Designing an antibody against an Oligoflexus response regulator

The target, a response regulator from Oligoflexus (possibly a single domain): MAEPQRFAILIVDDEQDLCESLAYVLEDFGFETSTATTTAQAYHQIMNGRVDIVLSDVRMPGENGVEMIRRVRKQKPHEPVFILMTGFTDISEKDALAAGAEVMLRKPVKLEQLQVLLERIRKQLQEKAPA

The starting antibody Fv, numbered sequentially along its heavy (H:) and light (L:) chains: VH: EVKLHQSGAELVNPGASVKISCKAPGYTSTDYYLEWVKQRPGHGLEWIGEILTLNSDTNYNEKFKDKATFTADTSSNTAYMQLSSLTSDDSAVYYCAKPTLAYWGQGTTVTVSS VL: DIELTQSPSSMYASLGERVTITCKASQDIKGAVNWFQQKPGKSPKTLIYHNDKLDDGVPSRFSGSGSGQDYSLIISSLEFEDMGIYYCLQHHQLPFTFGGGTKLELK

Predicted complex (target, then binder):
């Protein structure tokens, strides 16, 4: 039961049905959700709305998730928190962390482990936010 | 230069257990999988498994699933590997590493006396 | 499990020589290869990550290349400090596996 505004997660994946399924699960975890099926849509929402956390697949048509992070970090060096979901061959972890990703998860992502991760991030964001 | 620091060498009896620690220095703004690697003289390098310390997500090489157990203490940024039921085949240097980030521990030598 | 076969298992080379070490995978690993150097009594050191990316502080005489199942580490002009054992690693799928190593010695 949160009277303060819930933290907002943007889900980025080119599969619309996956975005909708994750949004349902993440709302049950206590987050406000939004979705984007392209990095252009995601970038627009990050720049023009409140997004605390981005949960993004790396592999997408055109611009990949790491390239999107680099663009965002030019304007917003410290927010949002980027969590990347990656296959073992999609990118190097070193390059993603250098671009500004905070966490990388290996696919397939286990929902229990995602919940534990997001709860820790929620607490970190609460500690940094003025009351 | 970021380096992983491992606990010291162990001389142990057969059948015993040992717990090796691996600590990153105070730089912890990001989280990544920590790899455990075994090296025996003449046998090259073997991947034991990995742990993501933030949420304790673990993946084990099937060969080592009954030998090694990974844990982590996120408050101290320290990962642990426990090796159980030690035999002479477990005598080796054990590394913690992040190969894609080019960070390797200094190694922990485990010697199982016969 | 993906098997990596390194060739040669050992070799002698002269200073200034071009050295090529190969790593052949049992299946397509799509460039998910790292290369390491290990000197006696030391931890491995990353040279190349993700097929062809040079790690920070590694001399430019080192390079990596390859695709599919066939990968190479190249030293364009051998230096004395390049002696040691070289390993490849695949990170395409679990379990991660290493090549058997290549020992490089001065002729």
């Amino acid at each position: 039961m949160a009277e303060p505004q819930r933290f907002a997660i943007l889900i980025v994946d080119d599969e619309q049905d996956l975005c909708e399924s994750l949004a349902y699960v993440l709302e049950d975890f206590g987050f406000e959700t939004s979705t984007a099926t392209t990095t252009a849509q995601a970038y627009h929402q990050i720049m023009n709305g409140r997004v605390d956390i981005v949960l993004s697949d790396v592999r997408m048509p055109g611009e990949n998730g790491v390239e999107m992070i680099r663009r965002v970090r030019k304007q917003k060096p410290h927010e949002p928190v980027f969590i990347l979901m990656t296959g073992f061959t999609d990118i190097s972890e070193k390059d993603a962390l250098a671009a500004g990703a905070e966490v990388m998860l290996r696919k397939p992502v286990k929902l229990e482990q995602l919940q534990v991760l997001l709860e820790r991030i929620r607490k970190q964001l609460q500690e940094k936010a003025p009351a | 230069e970021v380096k992983l620091h491992q606990s010291g060498a162990e001389l142990v009896n057969p059948g015993a257990s040992v717990k090796i620690s691996c600590k990153a220095p105070g730089y912890t703004s990001t989280d990544y999988y920590l790899e455990w690697v075994k090296q025996r003289p003449g046998h090259g390098l073997e991947w034991i498994g990995e742990i993501l310390t933030l949420n304790s997500d673990t993946n084990y090489n099937e060969k080592f699933k009954d030998k090694a157990t990974f844990t982590a203490d996120t408050s101290s940024n320290t990962a642990y590997m426990q090796l159980s039921s030690l035999t002479s085949d477990d005598s080796a240097v054990y590394y913690c590493a992040k190969p894609t980030l080019a960070y390797w521990g200094q190694g922990t030598t485990v010697t199982v006396s016969s | 499990d993906i098997e990596l076969t390194q060739s040669p298992s050992s070799m002698y080379a002269s200073l200034g020589e071009r050295v090529t070490i190969t790593c052949k995978a049992s299946q397509d690993i799509k460039g998910a290869v790292n290369w390491f150097q290990q000197k006696p009594g030391k931890s491995p050191k990353t040279l190349i990550y993700h097929n062809d990316k040079l790690d920070d502080g590694v001399p430019s005489r080192f390079s990596g290349s390859g695709s599919g199942q066939d990968y190479s580490l190249i030293i364009s002009s051998l230096e004395f400090e390049d002696m040691g054992i070289y390993y490849c690693l695949q990170h395409h799928q679990l379990p991660f596996t290493f090549g058997g190593g290549t020992k490089l010695e001065l002729k």

Every structure here, and every gain, loss or tie, is a computational estimate rather than a measurement.

Problem: The starting design is the first reference. In CDR-H2, H:Asp57 forms a salt bridge with target Lys110; in CDR-H3, H:Leu101 rests against target Lys94 and Leu97. (Unprefixed residues are always the target's.) Is H:Asp57Thr + H:Leu101Asn predicted to improve binding, or is it a liability?

Solution: It's a liability, and no reliable pose emerges. Losing either the charge pair or the hydrophobic contact could be responsible.

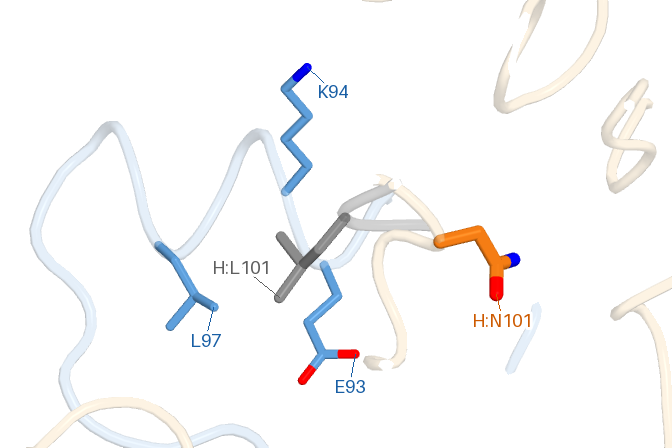
H:Leu101Asn, laid onto the earlier pose, near Glu93, Lys94 and Leu97, with the old side chain gray, the new one orange and target residues blue. The close-ups each come from a single predicted structure, whose polar contacts are dashed; the text goes by what most predictions agree on, which may be fewer bonds.

Problem: H:Tyr32 grazes Glu93, H:Asn55 hydrogen-bonds to the Gln113 backbone, and framework L:Tyr49 contacts Ser92, Lys94 and Asp95. Would H:Tyr32Ala + H:Asn55Gln + L:Tyr49Trp be worth keeping?

Solution: No, predicted binding declines, and the pose is uncertain. The larger side chains may disturb hydrogen bonds, but no mutation can be singled out.

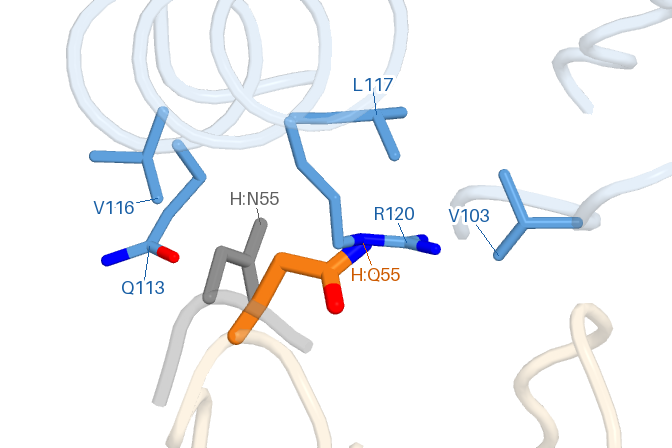
H:Asn55Gln near Gln113, Val116 and Leu117.

Problem: H:Tyr33 in CDR-H1 lies against Arg106, and H:Leu101 against Lys94 and Leu97. Where does H:Tyr33Met + H:Leu101Ile stand in predicted binding?

Solution: Behind the reference, without a dependable pose. Arg106 may prefer an aromatic neighbour, or the branching of isoleucine may fit poorly.

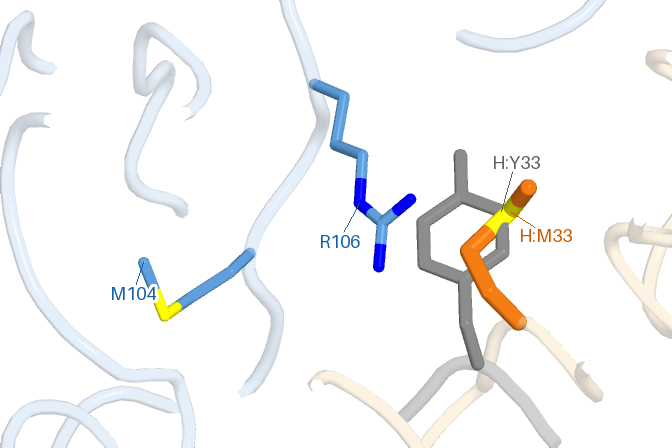
H:Tyr33Met near Met104 and Arg106.

Problem: L:Tyr49 packs against Ser92 and Lys94 and hydrogen-bonds to Asp95. Is the computed effect of L:Tyr49Phe on affinity positive, negative or null?

Solution: Negative, with no trustworthy pose. Only the hydroxyl is removed, so its bond to Asp95 probably matters.

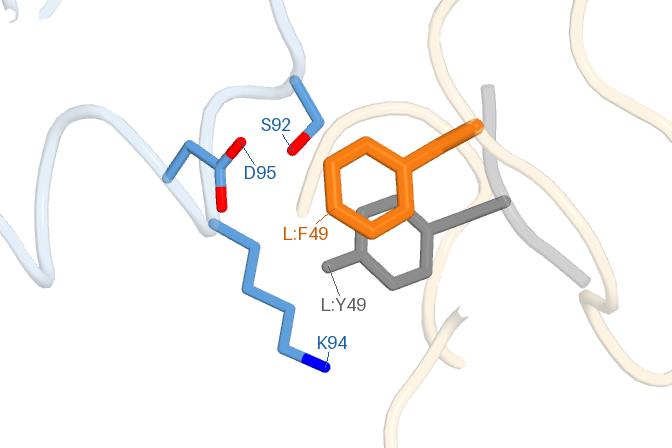
L:Tyr49Phe near Ser92, Lys94 and Asp95.

Problem: L:Phe96 in CDR-L3 sits against Phe88. Should L:Phe96Asn be expected to help binding or hurt it?

Solution: It hurts, leaving the pose unresolved. A small polar amide is probably a poor partner for the target's aromatic ring.

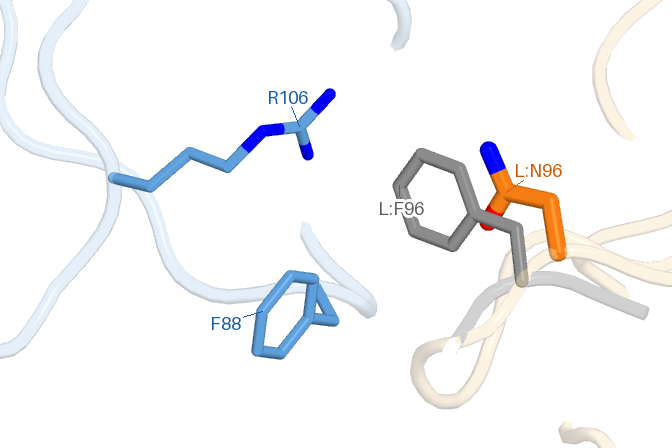
L:Phe96Asn near Phe88 and Arg106.

Problem: H:Leu54 in CDR-H2 leans on the helical residues Leu117 and Arg120. If H:Leu54Met were adopted, would it be worth keeping?

Solution: Yes, predicted binding improves greatly, and this becomes the reference. H:Met54 still touches Leu117, and its backbone hydrogen-bonds to Arg120. Elsewhere, H:Tyr32 bonds to the Ala101 backbone and H:Thr100 meets Glu93. A flexible, unbranched side chain may let the whole antibody settle more closely.

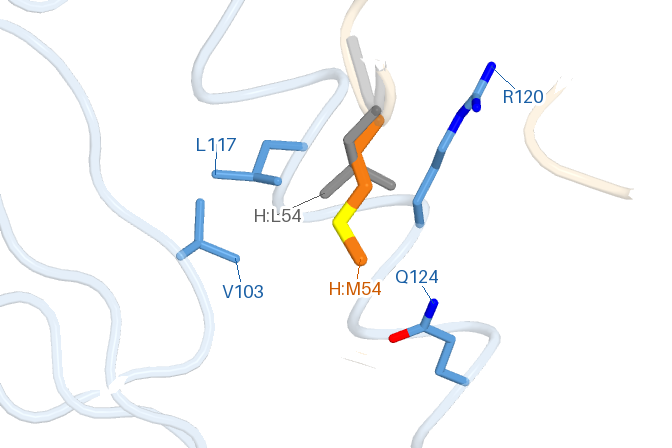
H:Leu54Met near Val103, Leu117 and Arg120.

Problem: H:Tyr33 lies against Arg106. Where does H:Tyr33Trp fall relative to the reference in modelled binding?

Solution: Behind it. Tryptophan retains the Arg106 contact and bonds to the Met104 backbone, but H:Asp31 loses its backbone bond with Glu102 and sits near that residue's like charge. The bulkier ring seems to shift CDR-H1.

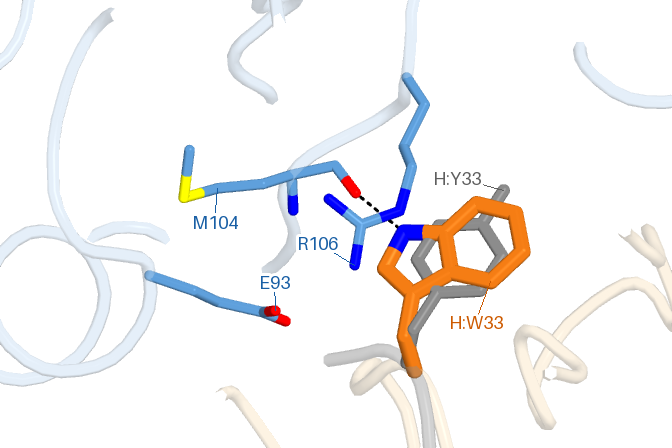
H:Tyr33Trp near Glu93, Met104 and Arg106.

Problem: H:Ser56 brushes Gln113, L:Asp55 in CDR-L2 forms a salt bridge with Lys94, and L:Phe96 meets Phe88. What is the predicted effect of H:Ser56Gly + L:Asp55Gly + L:Phe96Leu on affinity?

Solution: Strongly negative, with no credible pose. A charge pair and an aromatic ring disappear together, and the glycines may loosen their loops.

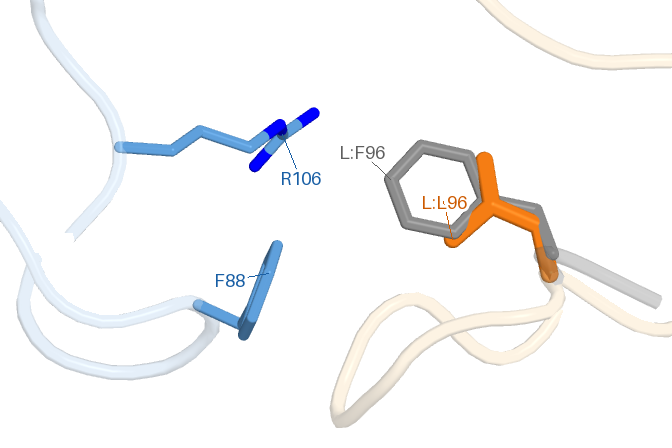
L:Phe96Leu near Phe88 and Arg106.

Problem: H:Asp31 in CDR-H1 shares a backbone hydrogen bond with Glu102, while H:Pro99 in CDR-H3 has no lasting target contact. Is H:Asp31Arg + H:Pro99Leu a predicted improvement or a liability?

Solution: An improvement, and both mutations enter the reference. H:Arg31 packs against Glu102, H:Leu99 reaches Glu93 and Lys94, and the H:Tyr33 backbone bonds to Glu93, although H:Tyr32 loses its bonds to the target's backbone. Removing an acid beside Glu102 and adding packing could both contribute.

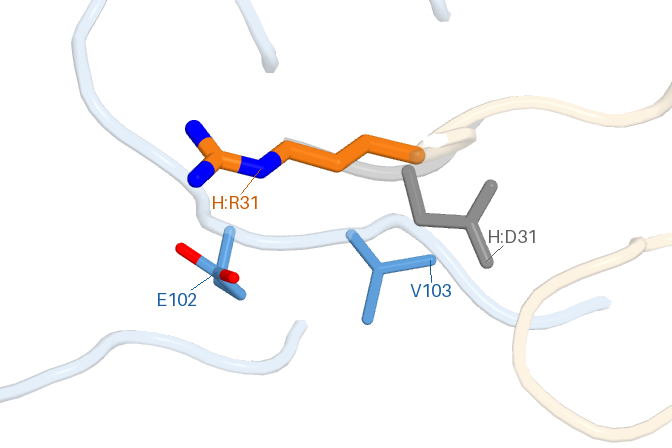
H:Asp31Arg near Glu102 and Val103.

Problem: H:Asp57 pairs with Lys110 and touches Gln113; H:Leu99 contacts Glu93 and Lys94. Would H:Asp57Leu + H:Leu99Tyr be worth adopting?

Solution: No, computed binding declines. H:Leu57 retains only Gln113, and H:Tyr99 trades Glu93 for Leu97. Lys110 loses its salt bridge and its hydrogen bonds to H:Thr58 and H:Asn59, a plausible cause, though the tyrosine may share the blame.

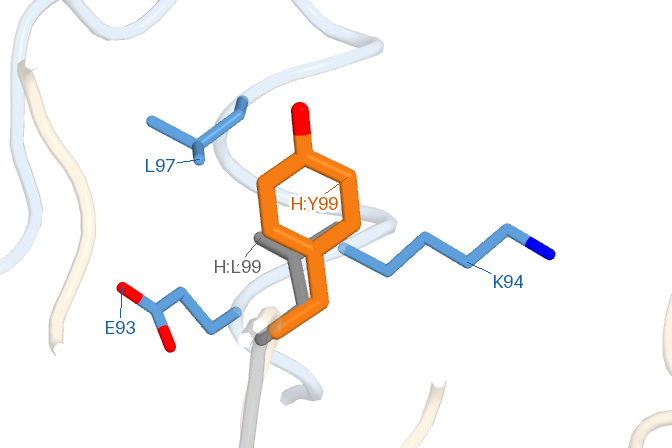
H:Leu99Tyr near Glu93, Lys94 and Leu97.

Problem: H:Tyr33 now bonds to the Arg106 backbone as well as packing against that residue, and L:Leu94 in CDR-L3 touches Phe88. Where is H:Tyr33Phe + L:Leu94Gly expected to stand?

Solution: Behind the reference. Phenylalanine keeps the packing but lacks the hydroxyl for that bond, and glycine no longer reaches Phe88. Either loss could explain the result.

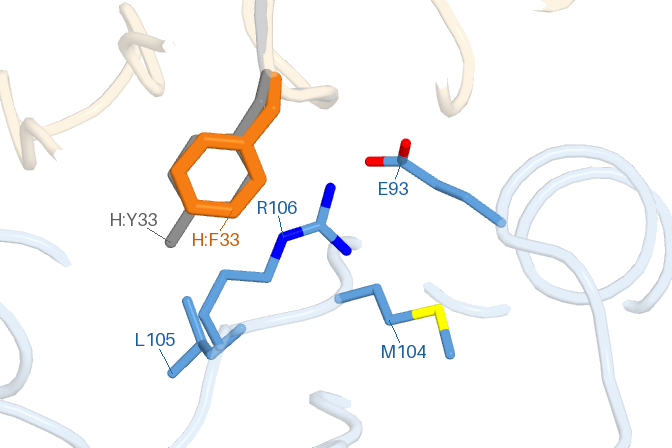
H:Tyr33Phe near Glu93, Met104 and Arg106.

Problem: H:Thr100 in CDR-H3 hydrogen-bonds to Glu93 through both side chain and backbone; L:Ile29 scarcely meets Thr89. Is the modelled effect of H:Thr100Val + L:Ile29Val positive, negative or null?

Solution: Negative. H:Val100 merely rests on Glu93, and the bonds from H:Tyr33 to Glu93 and H:Tyr103 to Lys94 vanish. L:Val29 remains peripheral, so the missing threonine hydroxyl is the likelier cause.

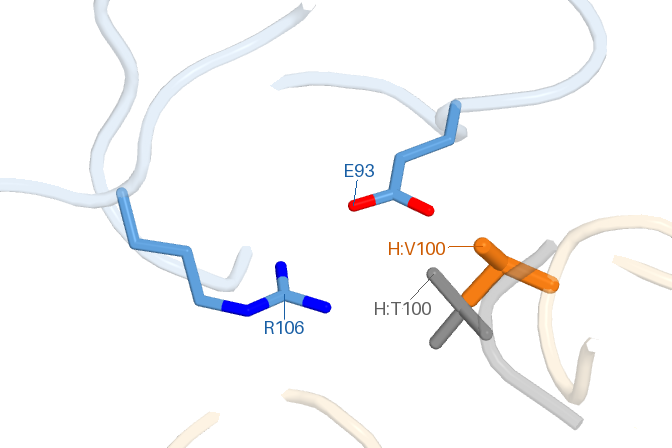
H:Thr100Val near Glu93 and Arg106.

Problem: H:Leu99 lies against Glu93 and Lys94. Is H:Leu99Asp predicted to strengthen binding or weaken it?

Solution: It weakens it severely. The aspartate sits close to Glu93 without pairing with Lys94, and H:Tyr103 loses its Lys94 bond. Charge repulsion probably compounds the lost packing.

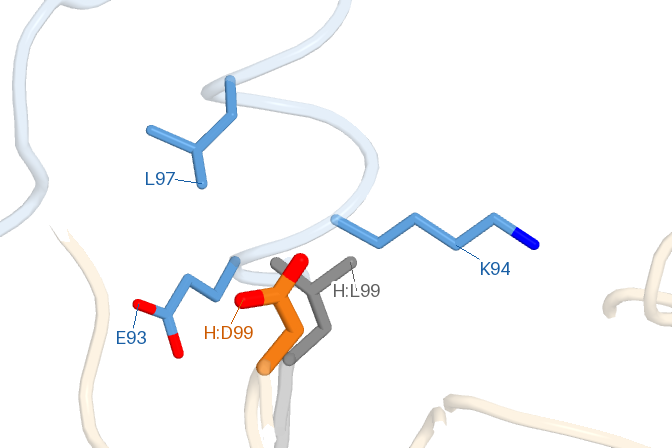
H:Leu99Asp near Glu93, Lys94 and Leu97.

Problem: H:Tyr32 contacts Leu97, H:Glu50 in CDR-H2 forms a salt bridge with Arg106, and L:Ile29 grazes Thr89. Would H:Tyr32Phe + H:Glu50Gly + L:Ile29Met merit keeping?

Solution: No, predicted binding falls sharply, and no convincing pose remains. Depriving Arg106 of an acidic partner is the main suspect, although that mutation is not tested alone.

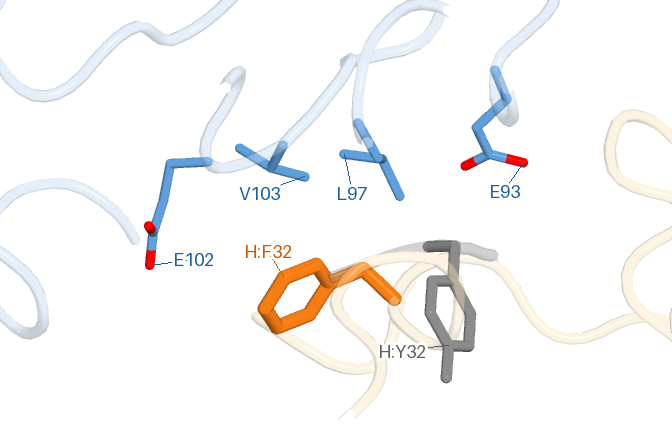
H:Tyr32Phe, laid onto the earlier pose, near Glu93, Leu97 and Glu102.

Problem: In CDR-L3, L:His91 just reaches Phe88, and L:His92 rests on Thr89. How does L:His91Arg + L:His92Tyr compare in computed binding?

Solution: It trails the reference. L:Arg91 bonds to the Ile91 backbone, but L:Tyr92 leaves Thr89 and only skims Gly87 and Phe88. Contacts with Glu93, Asp95 and Lys110 also drop away, suggesting that the larger residues nudge the antibody out of place.

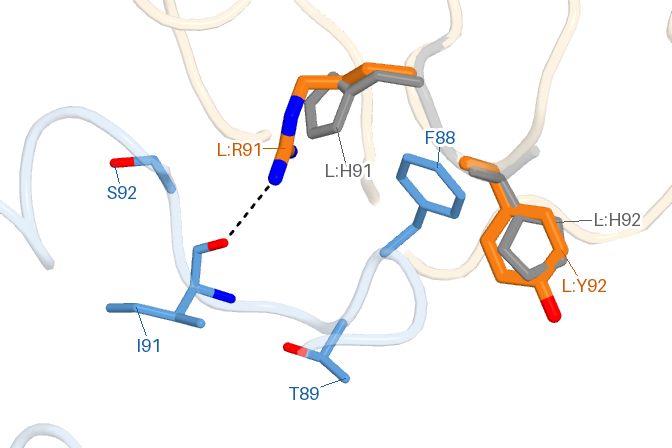
L:His91Arg + L:His92Tyr near Phe88, Thr89 and Ile91.

Problem: H:Arg31 contacts Glu102, L:Lys30 in CDR-L1 contacts Thr89, and L:Asp55 pairs with Lys94. What is the expected effect of H:Arg31Leu + L:Lys30His + L:Asp55Asn on affinity?

Solution: Positive, and all are kept in the reference. H:Leu31 reaches Val103 and Leu117, L:His30 stays on Thr89, and L:Asn55 hydrogen-bonds to Lys94. H:Leu52 and H:Met54 give up Val103 and Leu117, respectively, and H:Tyr32 leaves Leu97. Leucine plausibly suits this hydrophobic patch, but the credit cannot be divided.

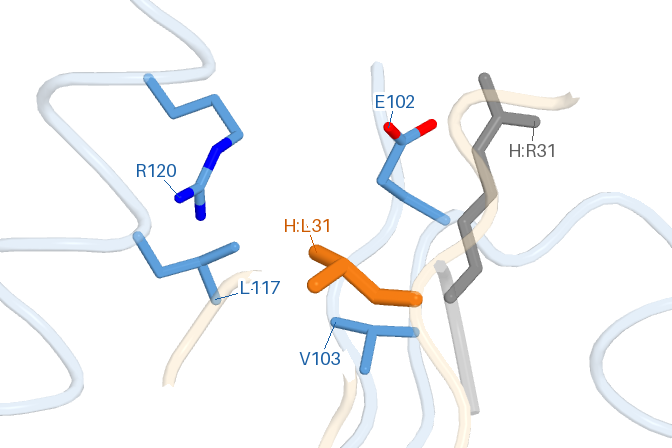
H:Arg31Leu near Glu102, Val103 and Leu117.

The best design carries H:Asp31Leu + H:Leu54Met + H:Pro99Leu + L:Lys30His + L:Asp55Asn. It has a confidently modelled interface and is predicted to bind far better than the start: VH: EVKLHQSGAELVNPGASVKISCKAPGYTSTLYYLEWVKQRPGHGLEWIGEILTMNSDTNYNEKFKDKATFTADTSSNTAYMQLSSLTSDDSAVYYCAKLTLAYWGQGTTVTVSS VL: DIELTQSPSSMYASLGERVTITCKASQDIHGAVNWFQQKPGKSPKTLIYHNDKLNDGVPSRFSGSGSGQDYSLIISSLEFEDMGIYYCLQHHQLPFTFGGGTKLELK

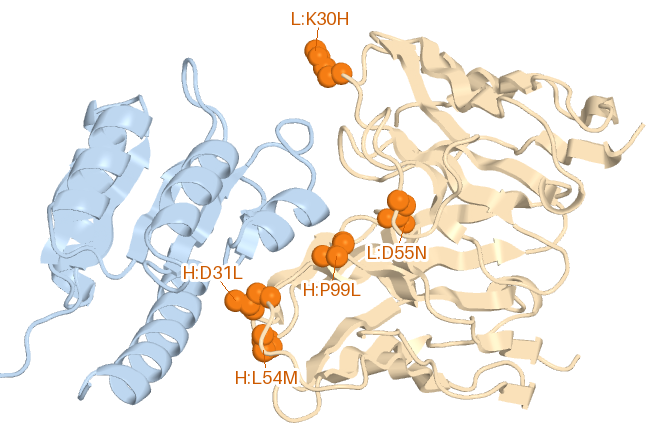
The final complex, with the target pale blue, the antibody pale orange and side chains that differ from the start as orange spheres.

The predictions favor hydrophobic side chains facing Val103, Leu117 and Arg120: leucine at H:31 and, most clearly, methionine at H:54. Arg106 is held by the acids H:Glu35 and H:Glu50 and by H:Tyr33, while H:Asp57 pairs with Lys110 and H:Asn55 bonds to Gln113. The helix bearing Glu93, Lys94 and Asp95 suits leucine at H:99, hydroxyls at H:100, H:103 and L:49, and the complementary charges of L:Lys53 and L:Asp56; neutral asparagine can serve at L:55. The loop bearing Phe88 and Thr89 suits L:Phe96 and L:Leu94, with histidines at L:30 and L:92.

The predictions argue against an acid at H:99, tryptophan at H:33, a small polar residue at L:96 and removal of the L:Tyr49 hydroxyl. Less certainly, since these mutations come in groups, they disfavor removing the acids at H:50 and H:57, stripping the hydroxyls at H:33 and H:100, or enlarging L:91 and L:92.